The surface this nanobody covers is made mostly of two helical stretches, where tyrosines and leucines form a hydrophobic patch edged by glutamates and lysines. It belongs to a DUF1450 domain-containing protein from Bacillota. Every structure and every verdict on binding here comes from computation, not from experiment.

Target sequence: MKKIKVCKRCSNLDVDKIKIYGKELNYKVKVGCIGKCSRSCPELTDKFVGRLDKQFIICDSQEEFLKQMYELK

Starting nanobody: EVQLVESGGGLVQAGGSLRLSCAASGFTFRISSFGWYRQAPGKQRVVVASISLTGRTDYANSVKGRFTISRDNAKNTVYLQMNSLKPEDTAVYYCARYFGGITEGDYSWGQGTQVTVSS

This is the structural model for those sequences.
């Protein structure tokens, strides 16, 4: 089962939409600490971030993040 | 820039059929969900049909069995096949794009196409 982890505070993602989108694509969605955020890495302040399985993903938009979720096998 | 262009509307007699098309550009089509909405004069815009990124469909009770939403990812186009049309189906029909569930904040809309069903 594909896994995604996002942080309400640090990911800049709309977590409710991520949950709905993840359910459609059969993801297990967790909310919590993703191990890297804008507080420790200021360059991430305007980025859309989360963990998809083994990878920390950084995108310039929520649409790009959703595209990564769609394309993961 | 996101563009949605509806076409296929017109005047049709009750019992007739129309097929609406929504040509999409300026975004990644295959990762998006789509809906057809309609607005009759003096009424609220309401959802008629929706299709998810994986092809799951949903319909308003008033159109179940008569309308069919579909999508063609190769042509970046969404369709609404409308059969057994009734005068109460008269409205402006809008195509909308969204991600995940239907929410007001993430819609991109087309300009609409008029459908008029005469008795």
């Amino acid at each position: 089962m594909k896994k995604i982890k996002v942080c309400k505070r640090c990911s800049n993602l709309d977590v409710d939409k991520i949950k709905i989108y993840g359910k459609e694509l059969n993801y297990k969605v967790k909310v919590g600490c993703i191990g890297k955020c804008s507080r420790s890495c200021p360059e991430l302040t305007d980025k859309f971030v989360g963990r998809l399985d083994k990878q920390f993903i950084i995108c310039d938009s929520q649409e790009e993040f959703l595209k990564q979720m769609y394309e993961l096998k | 820039e996101v563009q949605l262009v509806e076409s296929g509307g017109g005047l049709v007699q009750a019992g007739g059929s129309l097929r609406l098309s929504c040509a999409a550009s300026g975004f990644t089509f295959r990762i998006s969900s789509f809906g057809w909405y309609r607005q009759a004069p003096g009424k609220q815009r309401v959802v008629v049909a929706s299709i998810s990124l994986t092809g799951r469909t949903d319909y308003a009770n008033s159109v179940k069995g008569r309308f069919t939403i579909s999508r063609d990812n190769a042509k970046n186009t969404v369709y609404l096949q409308m059969n057994s049309l009734k005068p109460e189906d008269t409205a402006v029909y809008y195509c909308a794009r969204y991600f995940g569930g239907i929410t007001e904040g993430d819609y991109s809309w087309g300009q609409g196409t008029q459908v008029t069903v005469s008795s």

Residues are numbered sequentially along each chain, not by an antibody scheme. All three of the nanobody's binding loops meet the target. In CDR1, Ile31 rests against the target's Leu66, Lys67 and Tyr70. In CDR2, Ser52, Thr54 and Arg56 gather around the target's Glu24. In CDR3, Arg97 and Asp106 form salt bridges with the target's Glu63 and Lys17, respectively. Each mutant is made from, and compared with, the best design so far, called the working design.

What does aspartate in place of Ile31 do? Predicted binding is weaker, so isoleucine stays. Besides its side-chain packing, Ile31 makes a backbone hydrogen bond with the target's Tyr21. The mutant cannot be placed reliably on the target, but a charged group probably suits these largely nonpolar surroundings poorly.

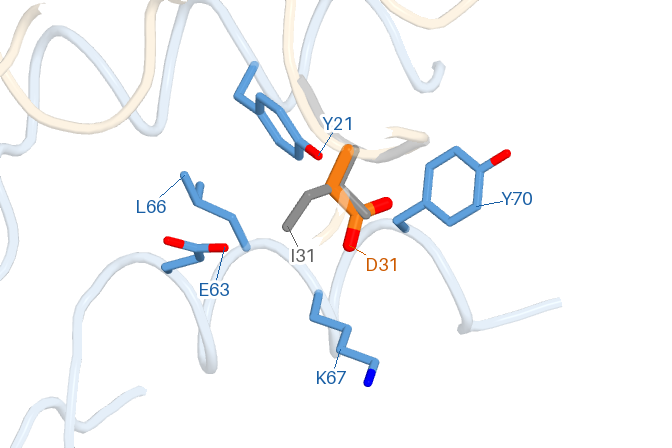
Aspartate in place of Ile31, overlaid on the earlier pose, with the old side chain gray, the new one orange, and target residues including Tyr21, Leu66 and Tyr70 blue. Dashes in these pictures mark polar contacts in a single prediction; some don't hold up in repeat predictions, and the text doesn't count them.

How does the nanobody fare with tyrosine in place of Ser32 and aspartate in place of Thr54? The pair brings a large predicted gain and enters the working design. Ser32 has no lasting contact, whereas tyrosine lies against the target's Glu63 and hydrogen-bonds to it. Asp54 gives up threonine's hold on the target's Glu24, and the binder's Ser52 hydrogen bond and Arg97 salt bridge go too. Tyrosine's reach is the likelier benefit, though this mutant cannot separate the swaps.

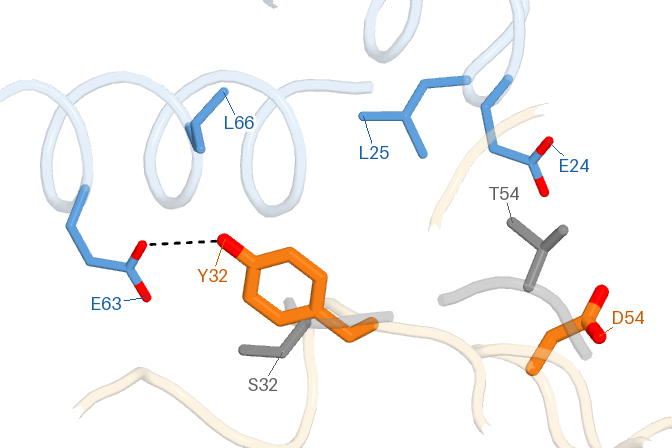
Tyrosine in place of Ser32 and aspartate in place of Thr54, with the target's Glu24 and Glu63.

What about valine in place of both Phe27 and Leu53? This is expected to reduce affinity, and neither swap is kept. Position 27 only grazes the target's Glu63 either way. Leu53 sits against the target's Leu25 and Tyr70, which the shorter valine scarcely reaches, so lost hydrophobic contact is a plausible cause.

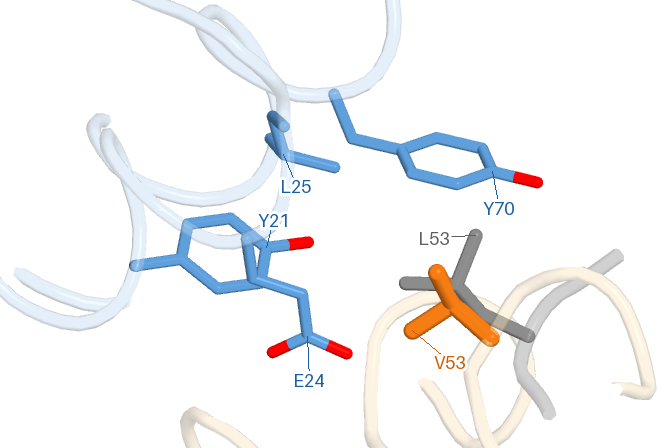
Valine in place of Leu53, near the target's Leu25 and Tyr70.

What follows from lysine in place of Phe27 and leucine in place of Ile31? Predicted binding is much weaker, and both are discarded. Phe27 is peripheral, while Ile31 sits on the hydrophobic patch. Leucine branches at a different carbon and may fit less well, but with no trustworthy model of the complex, neither swap can be singled out.

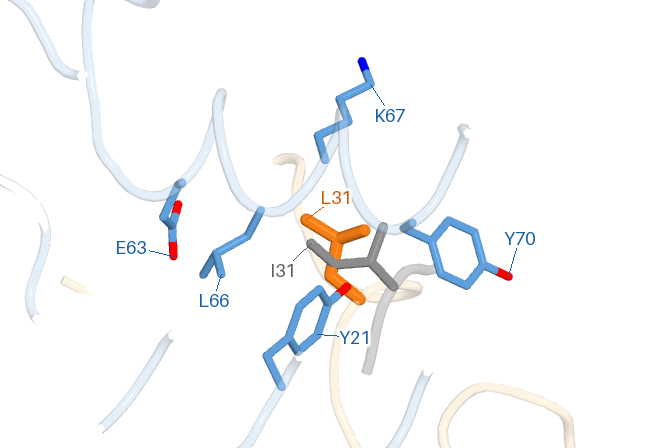
Leucine in place of Ile31, among the target's Tyr21, Leu66, Lys67 and Tyr70.

How do valine in place of Ile31 and tyrosine in place of Leu53 compare with the working design? They give a large predicted loss and are dropped. Both original side chains lean on the target's Tyr70. The mutant's position is uncertain, though shrinking one and enlarging the other could spoil their shared fit around that ring.

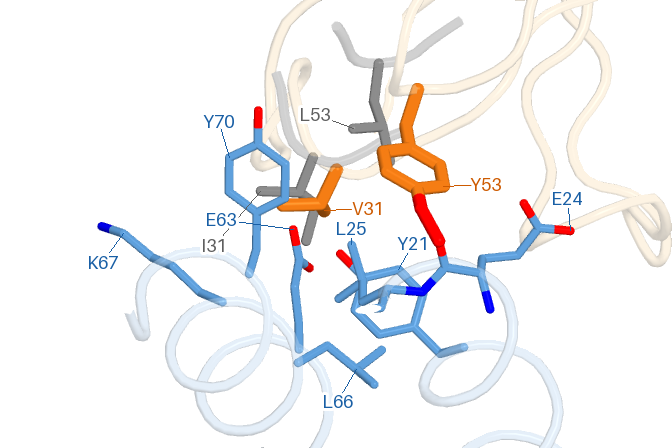
Valine in place of Ile31 and tyrosine in place of Leu53, with the target's Tyr21, Leu25 and Tyr70.

What happens with lysine in place of Thr28 and aspartate in place of Phe99? The pair is expected to reduce affinity sharply and is set aside. Thr28 hydrogen-bonds to the target's Glu63, and Phe99 covers the target's Ile20 and Tyr21. No dependable pose emerges, but trading an aromatic ring for a carboxylate beside nonpolar residues is probably costly.

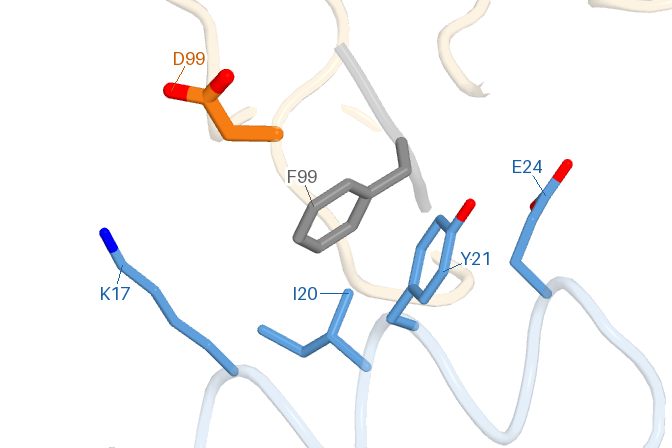
Aspartate in place of Phe99, overlaid on the earlier pose beside the target's Ile20 and Tyr21.

What is the effect of isoleucine in place of Arg30 and glutamate in place of Asp106? A large predicted loss leaves the working design as it is. Ile30 exchanges a salt bridge with the target's Glu71 for contact with its Tyr70. Glu106 keeps the bridge to the target's Lys17 but no longer nestles against it. The binder's Tyr32 also loses its hydrogen bond, so the cost may be spread over several sites.

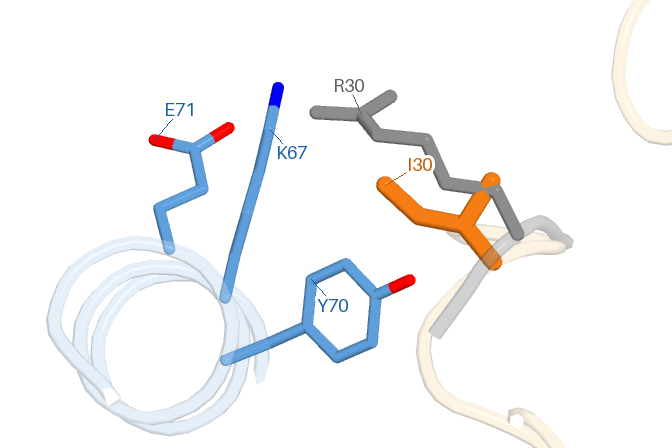
Isoleucine in place of Arg30, with the target's Lys67, Tyr70 and Glu71.

And if isoleucine in place of Arg30 comes with phenylalanine in place of Tyr32? Predicted binding is far weaker, and neither is retained. Ile30 again trades the target's Glu71 for its Tyr70. Phe32, lacking a hydroxyl, loses both the hydrogen bond and the packing with the target's Glu63. New nonpolar contacts apparently fail to make up for the polar ones.

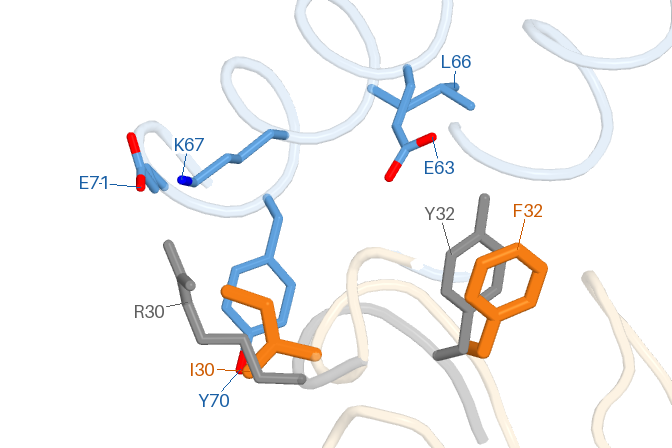
Isoleucine in place of Arg30 and phenylalanine in place of Tyr32, with the target's Glu63, Tyr70 and Glu71.

What comes of phenylalanine in place of Thr28 and proline in place of Gly100? The result is a large predicted loss, so both are left behind. Phenylalanine cannot make threonine's side-chain hydrogen bond to the target's Glu63, and proline may distort CDR3 where glycine skims the target's Ile20 and Glu24. Both ideas are tentative, as the mutant has no reliable placement.

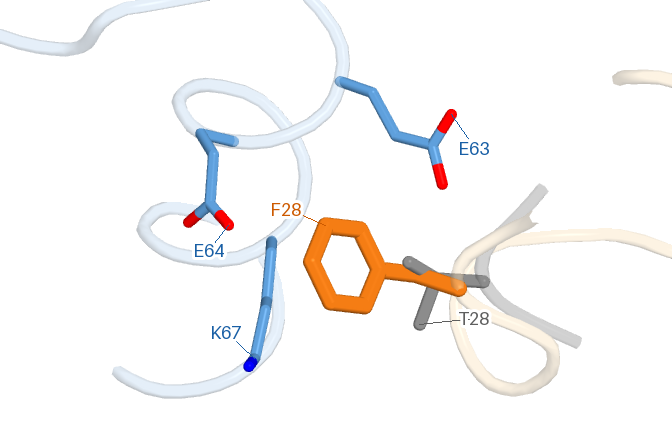
Phenylalanine in place of Thr28, near the target's Glu63 and Lys67.

What comes of proline in place of Thr28 and leucine in place of Ile102? Predicted binding is stronger, and both join the working design. Pro28 gives up hydrogen bonding to the target's Glu63 and instead rests against that residue and Lys67. On the binder, Arg97 regains its salt bridge while Arg30 loses its own. Position 102, in CDR3, has no steady contact either way, which hints that proline's fit or rigidity matters more, without proving it.

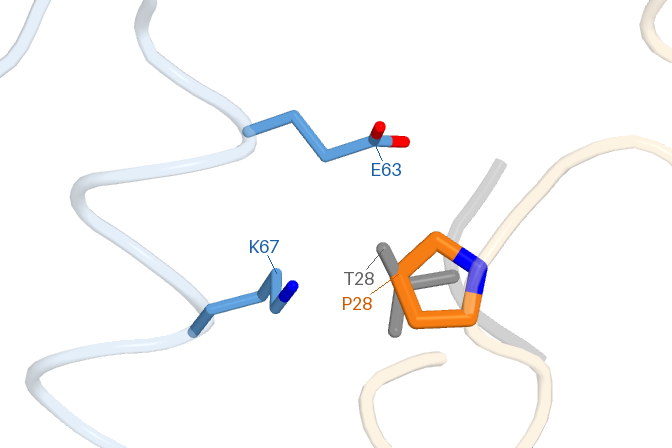
Proline in place of Thr28, beside the target's Glu63 and Lys67.

How does CDR3 respond to valine in place of Gly100 and tryptophan in place of Asp106? The swaps are expected to reduce affinity greatly and are not adopted. Val100 presses on the target's Ile20, Tyr21 and Glu24, where glycine makes little contact, and position 106 leaves the target's Lys17 for its Leu66. The added packing does not explain the loss, although the binder's Asp54 now lies near the target's Glu24 and may repel it.

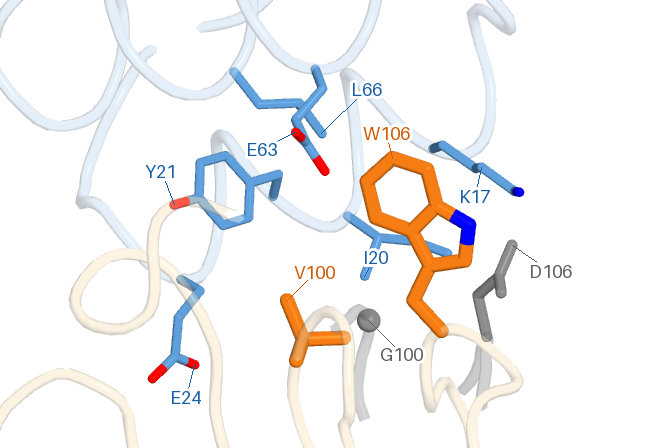
Valine in place of Gly100 and tryptophan in place of Asp106, with the old binder overlaid on the new pose near the target's Lys17, Ile20 and Leu66.

What about valine in place of Ile31 together with phenylalanine in place of Tyr32? Predicted binding is much weaker, and the working design stands. Both original residues touch the target's Leu66, and Tyr32 also bonds to its Glu63. The new contacts cannot be read with confidence, but only a methyl and a hydroxyl are removed, suggesting that this stretch needs a precise fit.

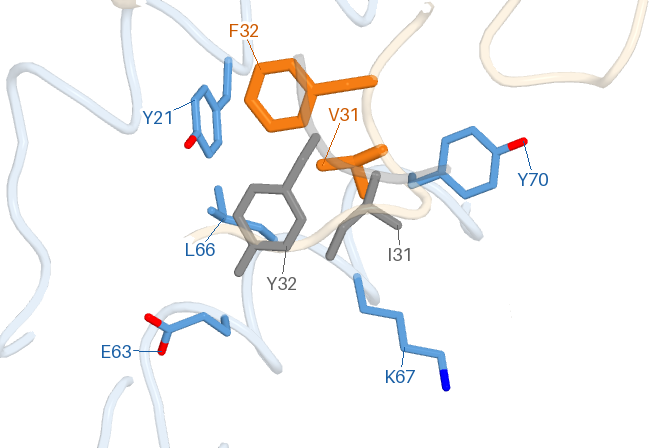
Valine in place of Ile31 and phenylalanine in place of Tyr32, with the target's Glu63, Leu66 and Tyr70.

What does tyrosine in place of Ser33, in CDR1, do on its own? It causes a large predicted loss, so serine remains. Serine hardly reaches the target's Glu24, while tyrosine lies against it and adds a hydrogen bond. These contacts do not account for the outcome, a reminder that an extra bond need not improve a design.

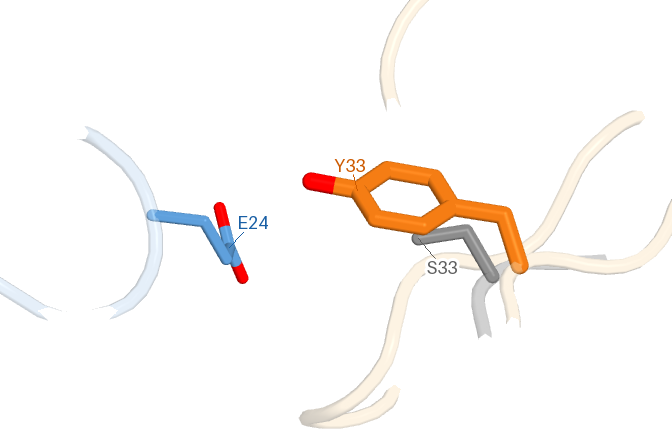
Tyrosine in place of Ser33, next to the target's Glu24.

Where do phenylalanine in place of Tyr32 and alanine in place of Gly100 lead? They are expected to reduce affinity steeply, and neither goes forward. The hydroxyl that bonds to the target's Glu63 is gone, and a methyl appears where glycine passes the target's Lys17 and Ile20. Either could matter, and the modelled complex is too uncertain to decide.

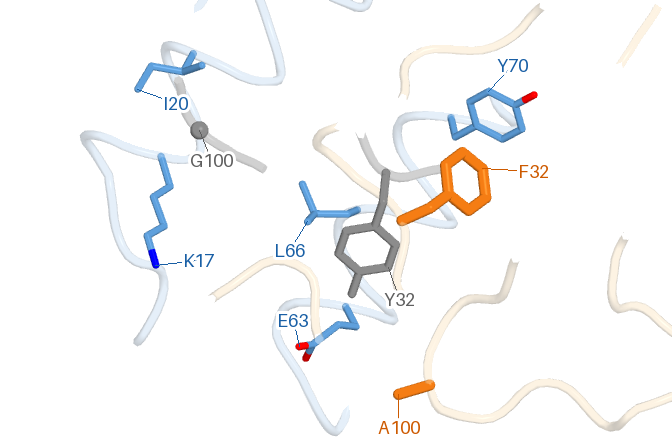
Phenylalanine in place of Tyr32 and alanine in place of Gly100, with the target's Lys17, Ile20 and Glu63.

What happens with threonine in place of Asp54, as in the starting sequence? This is expected to enhance affinity, and the working design takes it up. Aspartate only brushes the target's Glu24, whereas threonine sits against it and forms a hydrogen bond, and the binder's Ser52 bonds to it again. A neutral hydroxyl probably suits this carboxylate better than another negative charge. That also points to Tyr32 as the source of the earlier paired gain.

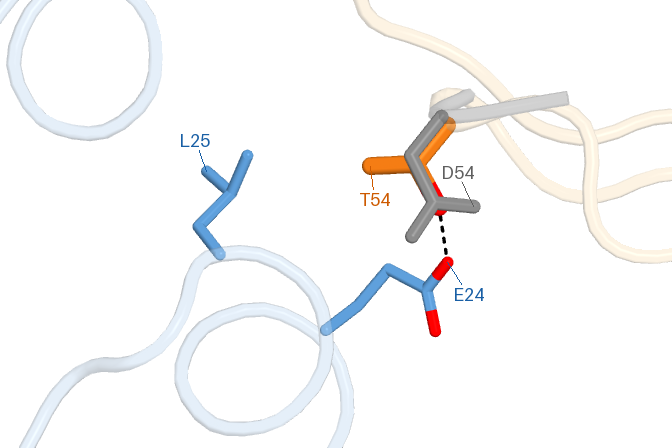
Threonine in place of Asp54, beside the target's Glu24 and Leu25.

How do arginine in place of Tyr32 and tryptophan in place of Gly100 perform? Predicted binding is far weaker, so both are rejected. Arg32 forms a salt bridge with the target's Glu63 and still touches its Leu66, while Trp100 merely skims its Ile20. However, the binder's Pro28 and Arg30 lose their packing, so a disturbed CDR1 may outweigh the new charge pair.

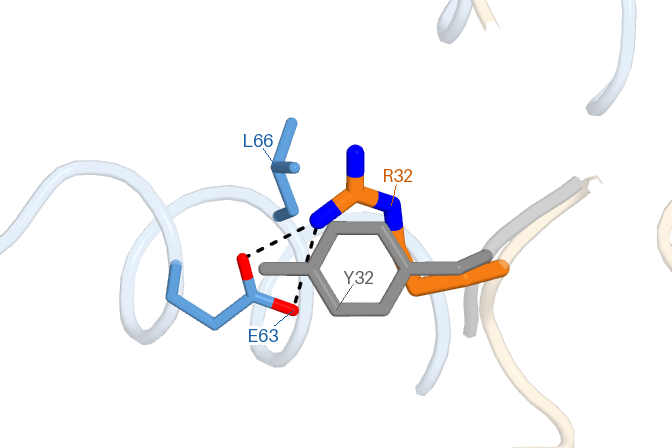
Arginine in place of Tyr32, with the target's Glu63 and Leu66.

What about tyrosine in place of both Leu53 and Gly100? The predicted loss is large, and the working design is unchanged. Leu53 fits among the target's Tyr21, Glu24, Leu25 and Tyr70, and Gly100 lies at the edge of the interface. A bulky ring could crowd the first site or reshape the loop at the second, though no convincing pose is available to show it.

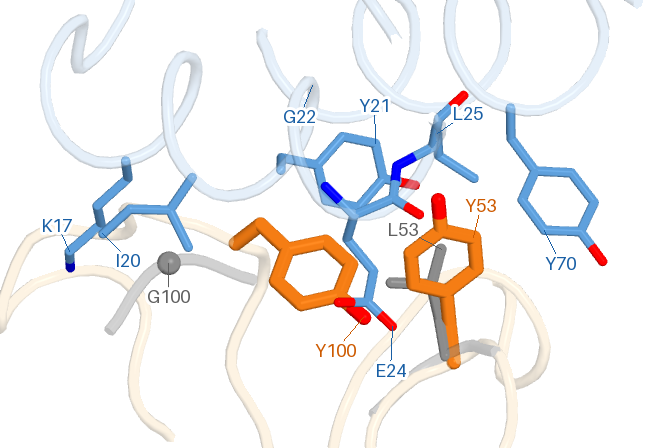
Tyrosine in place of Leu53 and Gly100, overlaid on the earlier pose near the target's Ile20, Tyr21, Leu25 and Tyr70.

What does asparagine in place of Tyr32 do alone? It is expected to reduce affinity substantially, so tyrosine stays. Asparagine can form hydrogen bonds but seems too short here, keeping none of tyrosine's contact with the target's Glu63 and Leu66. The binder's Pro28 and Ile31 lose packing too, suggesting that Tyr32 helps seat the whole loop.

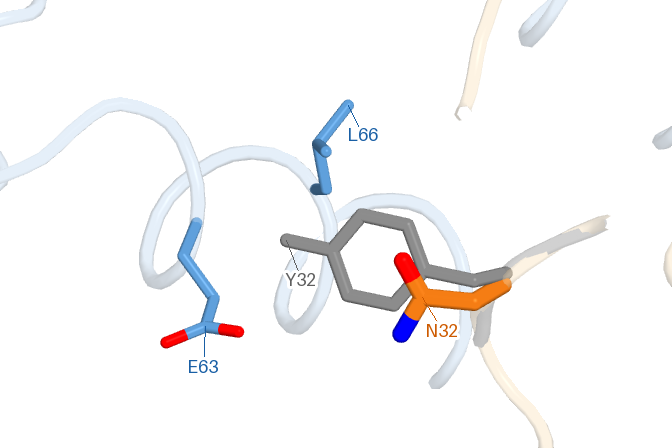
Asparagine in place of Tyr32, near the target's Glu63 and Leu66.

What results from asparagine in place of Pro28 and leucine in place of Ile31? Predicted binding is much weaker, and neither is kept. Asn28 only grazes the target's Glu63 and Lys67, where proline sits closely. Leu31 preserves the backbone hydrogen bond but loses the target's Leu66, as does the neighboring Tyr32. The binder's Arg30 regains a salt bridge while Arg97 loses one. Looser CDR1 packing is a likely cause, to which either swap may contribute.

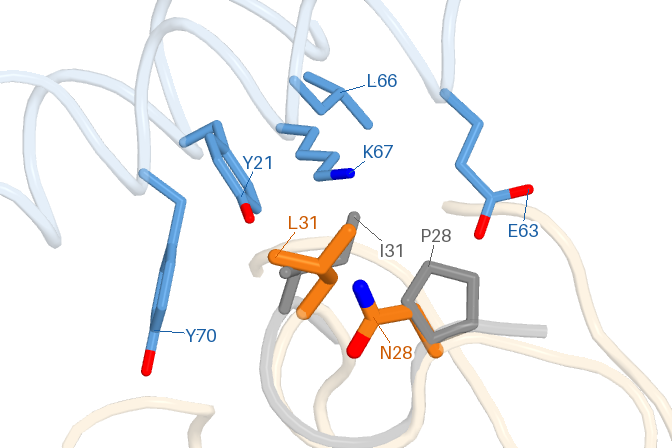
Asparagine in place of Pro28 and leucine in place of Ile31, with the target's Glu63, Leu66, Lys67 and Tyr70.

The best design overall carries proline in place of Thr28, tyrosine in place of Ser32 and leucine in place of Ile102. Its interface is modelled with confidence, and its predicted binding is far stronger than that of the starting nanobody.

Its sequence: EVQLVESGGGLVQAGGSLRLSCAASGFPFRIYSFGWYRQAPGKQRVVVASISLTGRTDYANSVKGRFTISRDNAKNTVYLQMNSLKPEDTAVYYCARYFGGLTEGDYSWGQGTQVTVSS

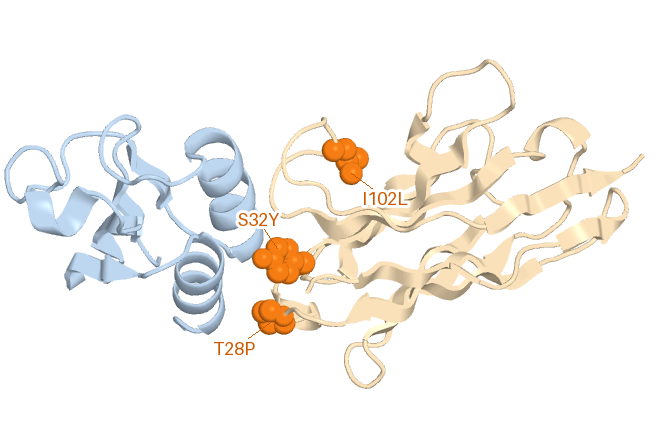
The whole final complex, with the target pale blue, the binder pale orange, and the binder's Pro28, Tyr32 and Leu102 side chains as orange spheres.

Against this target, the predictions favor closely fitted nonpolar side chains at the center: Ile31 on the target's Leu66, Lys67 and Tyr70, Leu53 by its Leu25 and Tyr70, and Phe99 over its Tyr21. Around them, they favor hydrogen-bond donors for the glutamates. The target's Glu63 takes Tyr32, which offers both a ring and a hydroxyl, with Arg97 and a compact Pro28 alongside. The target's Glu24 takes the small hydroxyl side chains of Ser52 and Thr54 and the charge of Arg56, while its Lys17 pairs with Asp106.

The clearest things to avoid in the binder are aspartate at 31 or 54, asparagine at 32 and tyrosine at 33, each a predicted loss on its own. Reshaping Ile31 or Leu53, removing the hydroxyl of Tyr32, and replacing Arg30, Phe99, Gly100 or Asp106 also accompany predicted losses, though that evidence comes from paired swaps and is less certain for any one position.